Design review of a minibinder against an Aequorivita PorT family protein

The target is a PorT family protein from Aequorivita.

Target sequence: MKRIIIIIALSFLTANLFGQNTTTEYGLKTGINYSKYTPNIEFNGIEVVDFNGKFGFFVGGFVNFDFSDILKLQPELLFALQGTNTSQEIELRFSPDQEPVVGELKSRVTESTISLPIMLQIYPTEKFYIEIGPQFGYIVNRKEKVTDDPFTEFGSPFGVSEDCPNCDKFDLGASLGIGYNFTSLIGISTRYYAGLIERNNTIKSSVINLGINYKL

Starting binder sequence: DRKKILPLIRAITERMPKGKLPNEILMPGFTLKAIIVNKDDDESVTFIVEYEGEDIYVTFRLPKSKRKQ

Folding the sequences together gives this model.
Amino acid sequence: MKRIIIIIALSFLTANLFGQNTTTEYGLKTGINYSKYTPNIEFNGIEVVDFNGKFGFFVGGFVNFDFSDILKLQPELLFALQGTNTSQEIELRFSPDQEPVVGELKSRVTESTISLPIMLQIYPTEKFYIEIGPQFGYIVNRKEKVTDDPFTEFGSPFGVSEDCPNCDKFDLGASLGIGYNFTSLIGISTRYYAGLIERNNTIKSSVINLGINYKL
Amino acid sequence: DRKKILPLIRAITERMPKGKLPNEILMPGFTLKAIIVNKDDDESVTFIVEYEGEDIYVTFRLPKSKRKQ
């Protein structure tokens, strides 16, 4: 008796949560991104680290809640590789009279991220939409690989790769985009993500996405 | 001792936005002694870091492509 009552109650609760108020569609989304950190690092107005764009990709799924012909809500769960390229011009001396060793230190930062964009979609036409929403992120792993090291003559190994266990893992920002559905099943979209919280003391992520969505 | 150059550069870079004062310990055995800012034609900032009684001069400059010529 108790197991049957529990099953009935759980079934009733589940049916009310998912089927009561919306038409629901599910889909997959994938594409490429182009990302960097912002702003460049400065000290007393002197730019000392340049952040440059880096190509990556994303893949994931979405649920589309169809409230009307004009308004839809689309939470997404995405995995992405993104980050930045960096460049620094550095001079080293070991005494004031020594001729400096000069070089450009370059690295690539790759973040493995899981994100939860929650997009409000506005359809001015049947196929074209504008979307805006918050995006929550979790950085599963951050890896920095040195791609150019001018100081190898001092015993610095080329291609040093570092994980960052103490790096900030939460990301929060906003996304704004547009999309076009060619059919009821297939569309494209472009989206800009702007990080709104500072990570690792000063940086925010900036990401451009170009993707294909497919409804199941 | 020279294997620590890349970590030193990164430790300095991480602290730049915070505007840390001289004498702050950047990493074990390293002490920031002074910061020299050059705003002239060839803008740069130099961090003078002490390690085991020796000074290391780390200068950050604008990339060549962005320098005024």
């Amino acid at each position: 008796m108790k197991r049957i009552i529990i099953i009935i109650a759980l079934s009733f609760l589940t049916a009310n949560l998912f089927g009561q108020n919306t038409t629901t569609e599910y889909g997959l989304k994938t594409g490429i991104n182009y990302s960097k950190y912002t702003p460049n690092i400065e000290f007393n107005g002197i730019e000392v680290v340049d952040f440059n764009g880096k190509f990556g990709f994303f893949v994931g799924g979405f649920v589309n809640f169809d409230f009307s012909d004009i308004l839809k809500l689309q939470p997404e769960l995405l995995f992405a590789l993104q980050g930045t390229n960096t460049s620094q011009e550095i001079e080293l001396r070991f005494s004031p009279d020594q001729e400096p060793v000069v070089g450009e230190l370059k690295s690539r930062v790759t973040e493995s991220t899981i994100s939860l964009p929650i997009m409000l979609q506005i359809y001015p036409t049947e196929k074209f939409y504008i979307e805006i929403g918050p995006q929550f992120g979790y950085i599963v792993n951050r890896k920095e690989k040195v791609t150019d090291d001018p100081f190898t003559e001092f015993g610095s190994p080329f291609g040093v790769s570092e994980d960052c266990p103490n790096c900030d893992k939460f990301d929060l920002g906003a996304s704004l985009g547009i999309g076009y559905n060619f059919t009821s099943l297939i569309g494209i979209s472009t989206r800009y993500y702007a990080g709104l919280i500072e990570r690792n003391n000063t940086i925010k992520s900036s990401v451009i996405n170009l993707g294909i969505n497919y409804k199941l | 001792d020279r294997k620590k150059i890349l970590p030193l550069i990164r430790a300095i870079t991480e602290r730049m936005p915070k505007g840390k004062l001289p004498n702050e310990i950047l990493m074990p055995g390293f002490t920031l002694k002074a910061i020299i800012v050059n705003k002239d034609d060839d803008e740069s900032v130099t961090f003078i870091v002490e390690y085991e009684g020796e000074d290391i001069y780390v200068t950050f400059r604008l990339p060549k492509s962005k320098r005024k010529q």

All structures and outcomes here are computed predictions, and none has been checked by experiment.

The first step changes the binder's Lys66Tyr and Arg67Met, and scores below the starting design. In this loop, Lys66 forms salt bridges with target Glu47 and Asp50, and Arg67 forms one with target Glu89. Neither uncharged replacement keeps a steady contact, which suggests that this acidic patch favors positive charge. The starting design remains the running best.

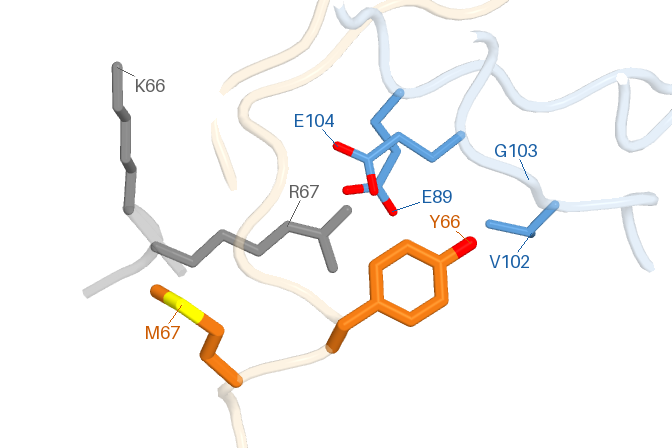
Lys66Tyr and Arg67Met near target Glu89, Val102, Gly103 and Glu104, with the old binder laid onto the new pose, old side chains gray, new ones orange and target residues blue. Here and below, any dashes link polar atoms that lie close in one sampled model; the description keeps to bonds found in a majority of the models.

Lys18Pro, Val45Leu, Phe47Leu and Val58Ala together are predicted to be very harmful. Beforehand, binder Val45 and Phe47 rest against target Phe43, Val58 against target Leu92, and Lys18 against target Asn201. Afterward the binder cannot be placed with confidence. Reshaping three hydrophobic strand residues could spoil the fit, and proline could disturb the helix, but the effects cannot be separated.

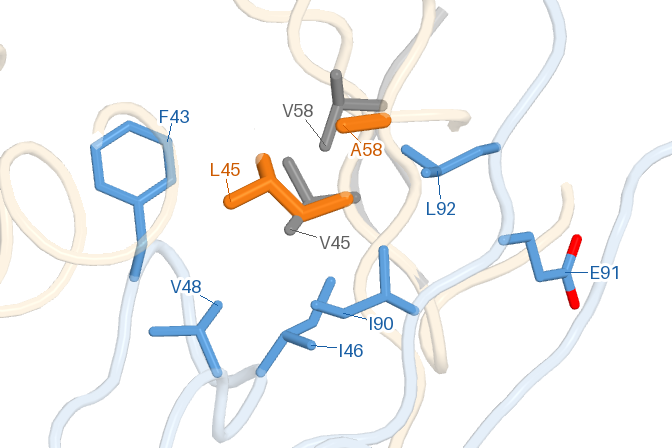
Val45Leu and Val58Ala with target Phe43, Ile46, Val48, Ile90, Glu91 and Leu92.

The next step, Lys20Glu with Ile35Val, scores above the running best and replaces it. The smaller Val35 still packs against target Phe43, and loop residue Glu20 grazes that ring where lysine had no steady contact. Elsewhere, binder Lys3 gains a backbone hydrogen bond with target Phe154, Ile5 packs on the same residue, and Val37 reaches target Ile46. The benefit may come from this closer overall fit.

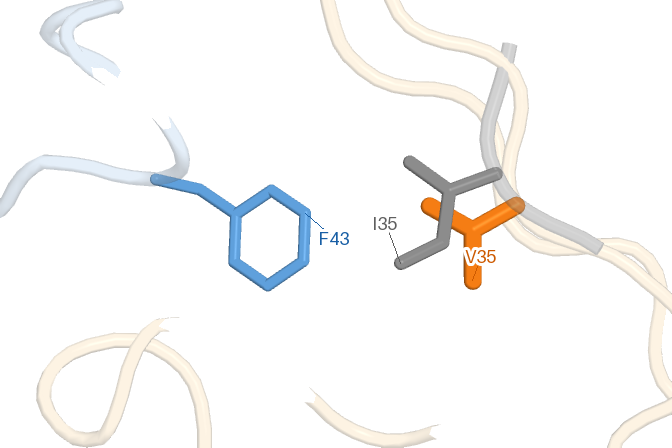
Ile35Val beside target Phe43.

Arg10Lys with Ser44Gly is predicted to be harmless but no gain, and is not kept. On the binder's helix, Arg10 packs against target Glu144 and forms a salt bridge with it, whereas lysine pairs with target Glu162. One ion pair apparently substitutes for another. Binder position 44 only brushes target Ile46 with either residue.

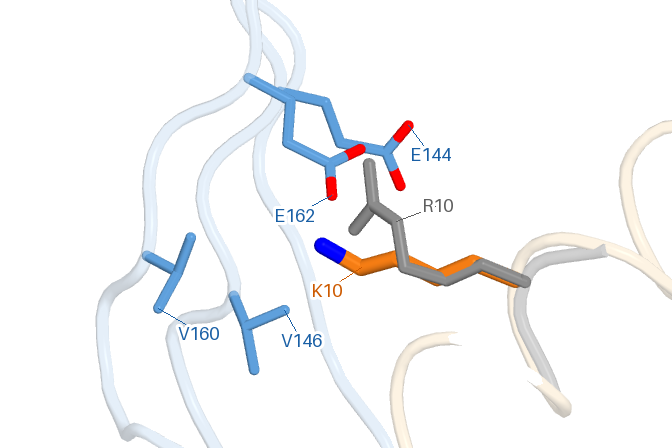
Arg10Lys with target Glu144, Val146, Val160 and Glu162.

Pro17Ala, Leu26Ile, Ser44Gly and Glu52Asp are predicted to be helpful as a group, and all four enter the running best. Ala17 keeps proline's contact with target Ile41 but loses the one with target Thr202. Binder positions 26 and 52 have no steady target contact, and 44 remains marginal. Binder Val35 and Phe47 also stop packing on target Phe43, so the contacts do not explain the gain. Alanine generally suits a helix better than proline, which is one possible reason.

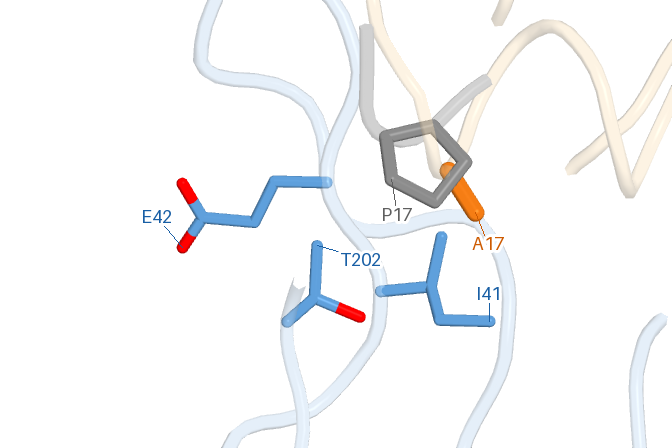
Pro17Ala near target Ile41, Glu42 and Thr202.

A step combining Leu21Ile, Val45Tyr, Arg61Phe and Leu62Arg scores far below the running best. Phe61 keeps the backbone hydrogen bond to target Glu89 but loses arginine's salt bridges with target Glu89 and Glu91. Arg62 only skims the surface where leucine packed against target Glu47 and Asp50. Ile21 still touches target Phe43, and Tyr45 adds a hydrogen bond to that residue's backbone, but binder Val37 and Lys39 lose their packing on target Ile46. Lost charge pairing and crowding by the larger tyrosine are both plausible causes.

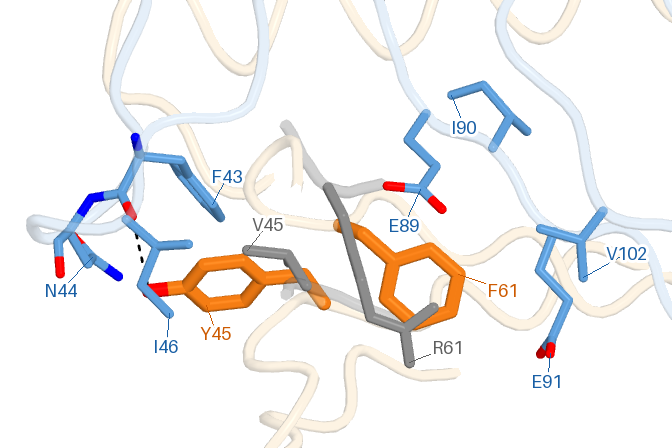
Arg61Phe and Val45Tyr with target Phe43, Asn44, Ile46, Glu89, Ile90, Glu91 and Val102.

Arg10Lys with Ala11Lys scores level with the running best, which stands. Binder Arg10 now bridges both target Glu144 and Glu162, and lysine keeps only the second. Position 11 makes no steady target contact either way. The second salt bridge seems to add little.

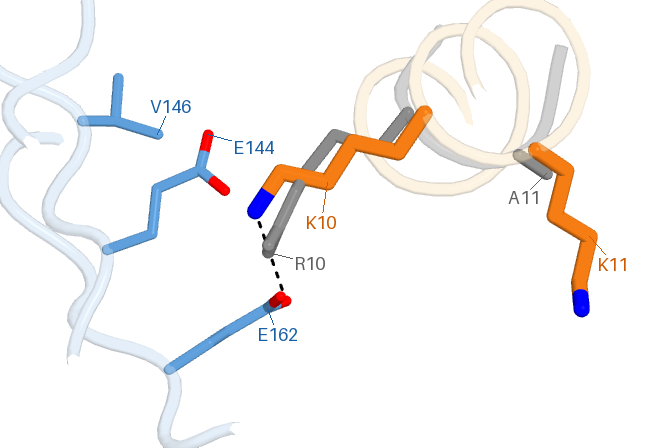
Arg10Lys and Ala11Lys with target Glu144, Val146 and Glu162.

Leu21Pro, Asn23Pro, Val35Ile and Gly44Ser are together predicted to be harmful. Pro21 gives up leucine's packing on target Phe43, although Ile35 regains contact with that ring. Position 23 has no steady contact and position 44 only a faint one. The pose shifts, with binder Arg2 and Lys3 leaving target Phe154 for target Pro157 and Gly159. Two new prolines may reshape the binder's loop, but neither is tested alone.

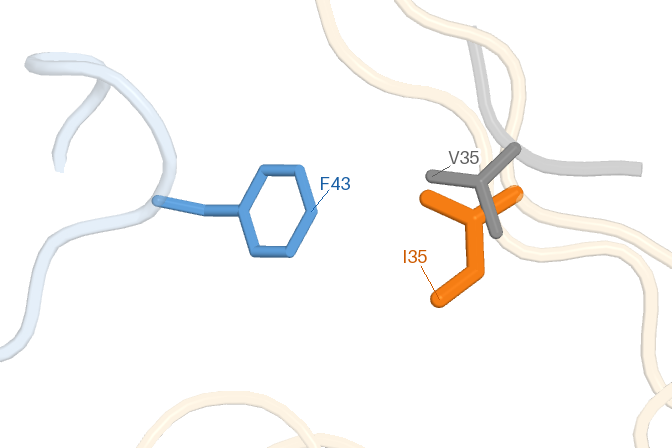
Val35Ile beside target Phe43.

Arg10Lys with Ala34Asp makes no predicted difference and is set aside. This time Lys10 merely grazes target Val146 and Glu162, with neither of arginine's salt bridges, while strand residue 34 has no steady target contact before or after. The ion pairs at position 10 look dispensable, at least when the residue stays long and basic.

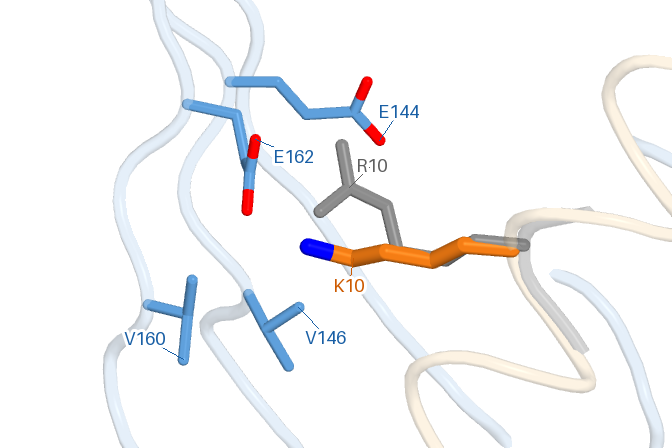
Arg10Lys with target Glu144, Val146, Val160 and Glu162.

Lys3Thr with Met16Lys scores far below the running best. Binder Met16 lies against target Phe43 and Val48, and lysine keeps only the Phe43 contact while bringing a charge to a hydrophobic patch. Thr3 loses the backbone hydrogen bond to target Phe154 and the packing on target Gly155. The cost of burying a charge is a likely explanation, though the loosened start of the helix may share the blame.

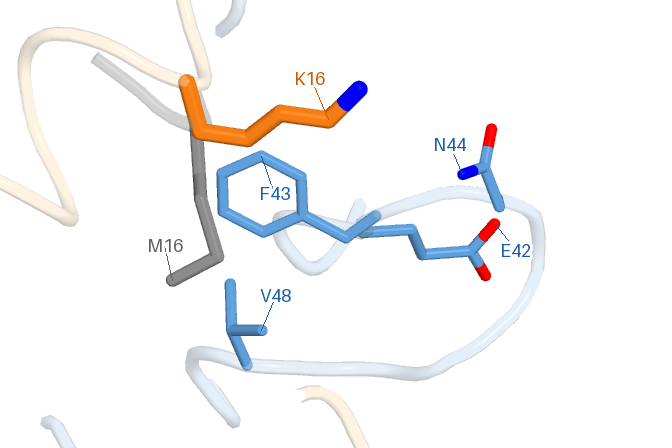
Met16Lys with target Glu42, Phe43, Asn44 and Val48.

The combination of Ile5Glu, Ala17Met, Lys18Glu and Pro63Ala is predicted to be very harmful. Glu5 hardly reaches target Phe94, where isoleucine offered a hydrophobic partner. Ala63 leaves proline's place against target Ser87, Gln88 and Glu104 and forms a backbone hydrogen bond with target Glu47, while binder Leu62 and Lys66 lose their packing on target Asp50. Met17 still meets target Ile41, and Glu18 stays marginal at target Asn201. The rearranged loop and the added acids, facing an already acidic target, could each contribute.

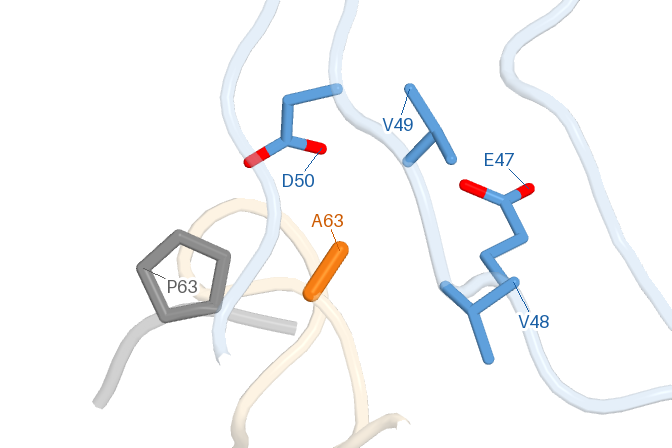
Pro63Ala with target Glu47, Val48, Val49 and Asp50, the old binder laid onto the new pose.

Asp1Ser with Gly44Ser is predicted to be harmless, without displacing the running best. The binder's first residue has no steady target contact, and position 44 just brushes target Ile46 in both forms. Since serine returns at no evident cost, glycine is unlikely to explain the earlier gain in which it took part.

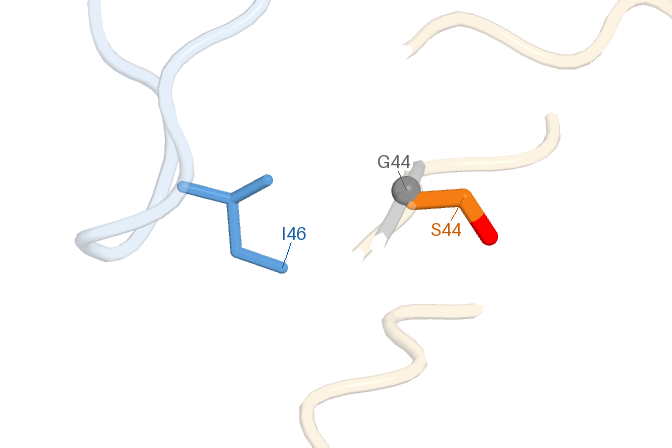
Gly44Ser beside target Ile46.

Arg2Ile with Lys39Val scores about even with the running best and is not carried forward. Ile2 makes only slight contact with target Phe154, and Val39 likewise with target Ile46, where the longer side chains both packed. These contacts appear to have some slack, and a new one between binder Leu62 and target Val49 may compensate.

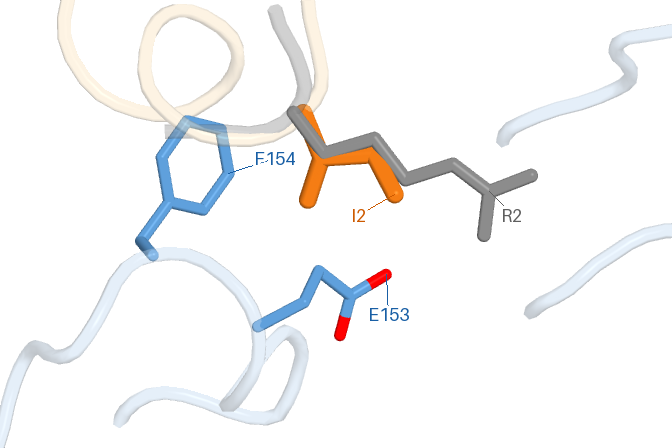
Arg2Ile with target Glu153 and Phe154.

Ile9Glu with Asp55Tyr scores far below the running best. Ile9, on the helix, packs against target Ile90 and Phe151, whereas glutamate finds no steady contact and the binder adopts a different pose. Strand position 55 only skims target Phe94 with either residue and loses a faint contact with target Arg93. A charge at a hydrophobic anchor is the more obvious cause, but Asp55Tyr cannot be cleared.

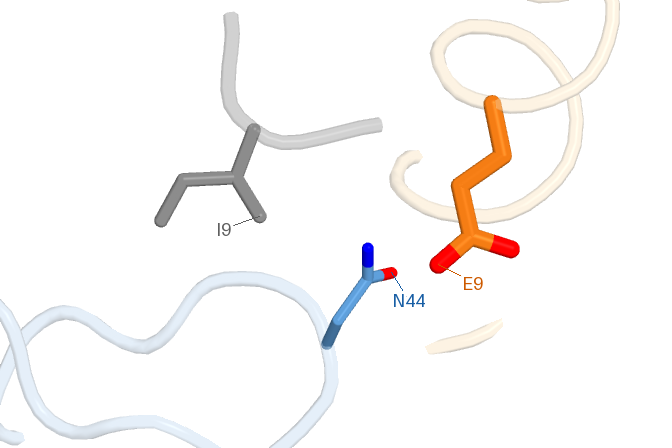
Ile9Glu with target Asn44, the old binder laid onto the new pose.

Arg15Tyr, Asn23Pro, Leu32Phe and Glu43Leu are predicted to be helpful, and this design becomes the running best. Binder positions 15, 23 and 32 have no steady target contact, and Leu43 grazes target Ile46 as glutamate did. Binder Leu62 gains target Val49 while Val37 loses target Ile46, an exchange that hardly explains the result. The benefit may lie within the binder's own fold. Pro23 is evidently tolerated here, which turns suspicion toward Leu21Pro in the earlier step with two prolines.

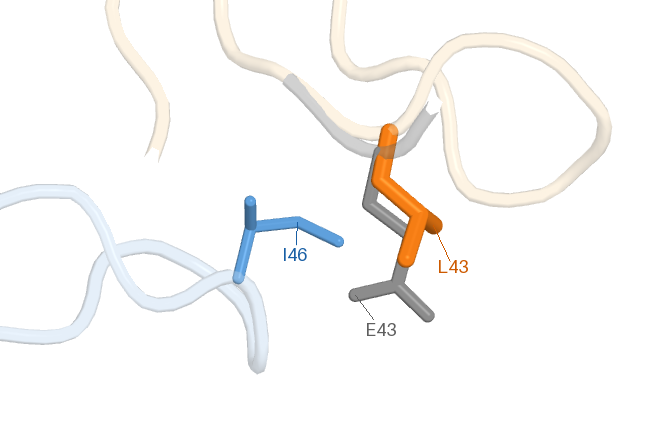
Glu43Leu beside target Ile46.

Leu21Ile with Tyr57Arg is predicted to be harmless, and the running best is unchanged. Ile21 touches target Phe43 more lightly than leucine does. Arg57 keeps the backbone hydrogen bond with target Arg93 and also packs against it. Pairing between strands relies on main-chain atoms, which probably explains why such a different side chain fits.

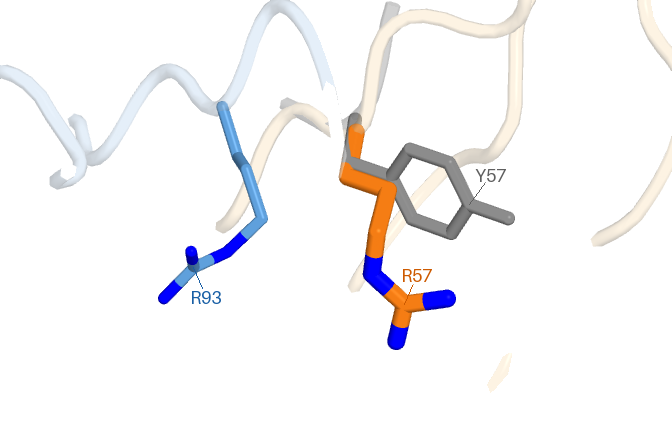
Tyr57Arg beside target Arg93.

Lys18Asn with Asp55Asn scores far below the running best. Asn18 only grazes target Asn200 and Asn201, much as lysine grazed Asn201. Asn55 still skims target Phe94 but loses aspartate's slight contact with target Arg93. Farther away, binder Val37, Val45 and Leu62 lose packing on target Asn44, Val48 and Glu47, respectively. The faint contacts at the changed positions do not explain so large a drop, though the two charges may support the binder's fold or its long-range attraction to the target.

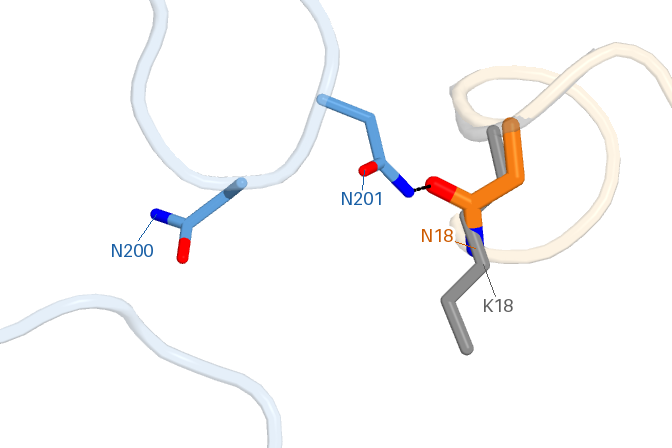
Lys18Asn with target Asn200 and Asn201.

The best design overall carries Arg15Tyr, Pro17Ala, Lys20Glu, Asn23Pro, Leu26Ile, Leu32Phe, Ile35Val, Glu43Leu, Ser44Gly and Glu52Asp. It scores far above the starting design, and its interface is predicted with confidence.

Final binder sequence: DRKKILPLIRAITEYMAKGELPPEIIMPGFTFKAVIVNKDDDLGVTFIVEYDGEDIYVTFRLPKSKRKQ

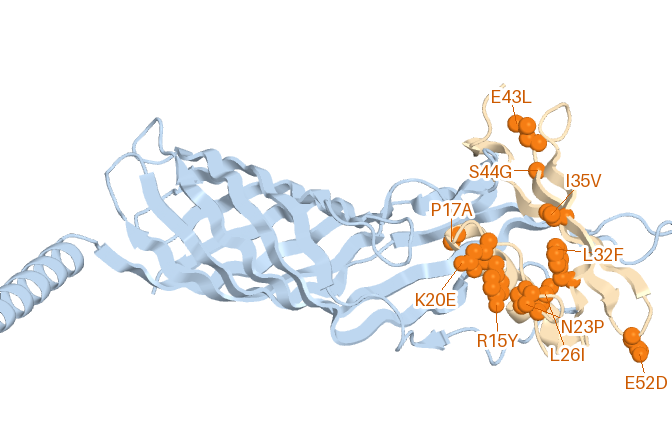
The whole final complex, with the target pale blue, the binder pale orange and side chains that differ from the start as orange spheres.

The predictions favor a binder that lays a strand along the target's, with backbone hydrogen bonds from binder positions 57, 59 and 61 to target Arg93, Glu91 and Glu89. Hydrophobic side chains pack around this pairing: binder Ile5 and Val58 on target Leu92, Ile56 on target Phe94, Leu6 on target Leu105 and Val146, and Ile9 on target Ile90 and Phe151. Binder Met16, Leu21, Val45 and Phe60 cover the patch around target Phe43 and Val48, and Thr13 supplies a hydrogen bond to target Gln88.

They also favor basic residues at binder positions 61, 66 and 67, facing target Glu89, Glu91 and Asp50, with Leu62 and Pro63 retained between them. Position 10 accepts arginine or lysine, position 57 tyrosine or arginine, and position 44 serine or glycine.

The changes to avoid, each seen only alongside others, are charges at binder positions 5, 9 and 16, loss of those basic residues, proline at 21 and larger side chains at 45. Binder Lys18 and Asp55 are best left alone despite their faint contacts, since every step that alters either is predicted to be very harmful. The predicted gains come from changes at the margins of the interface or away from it, with these anchors left in place.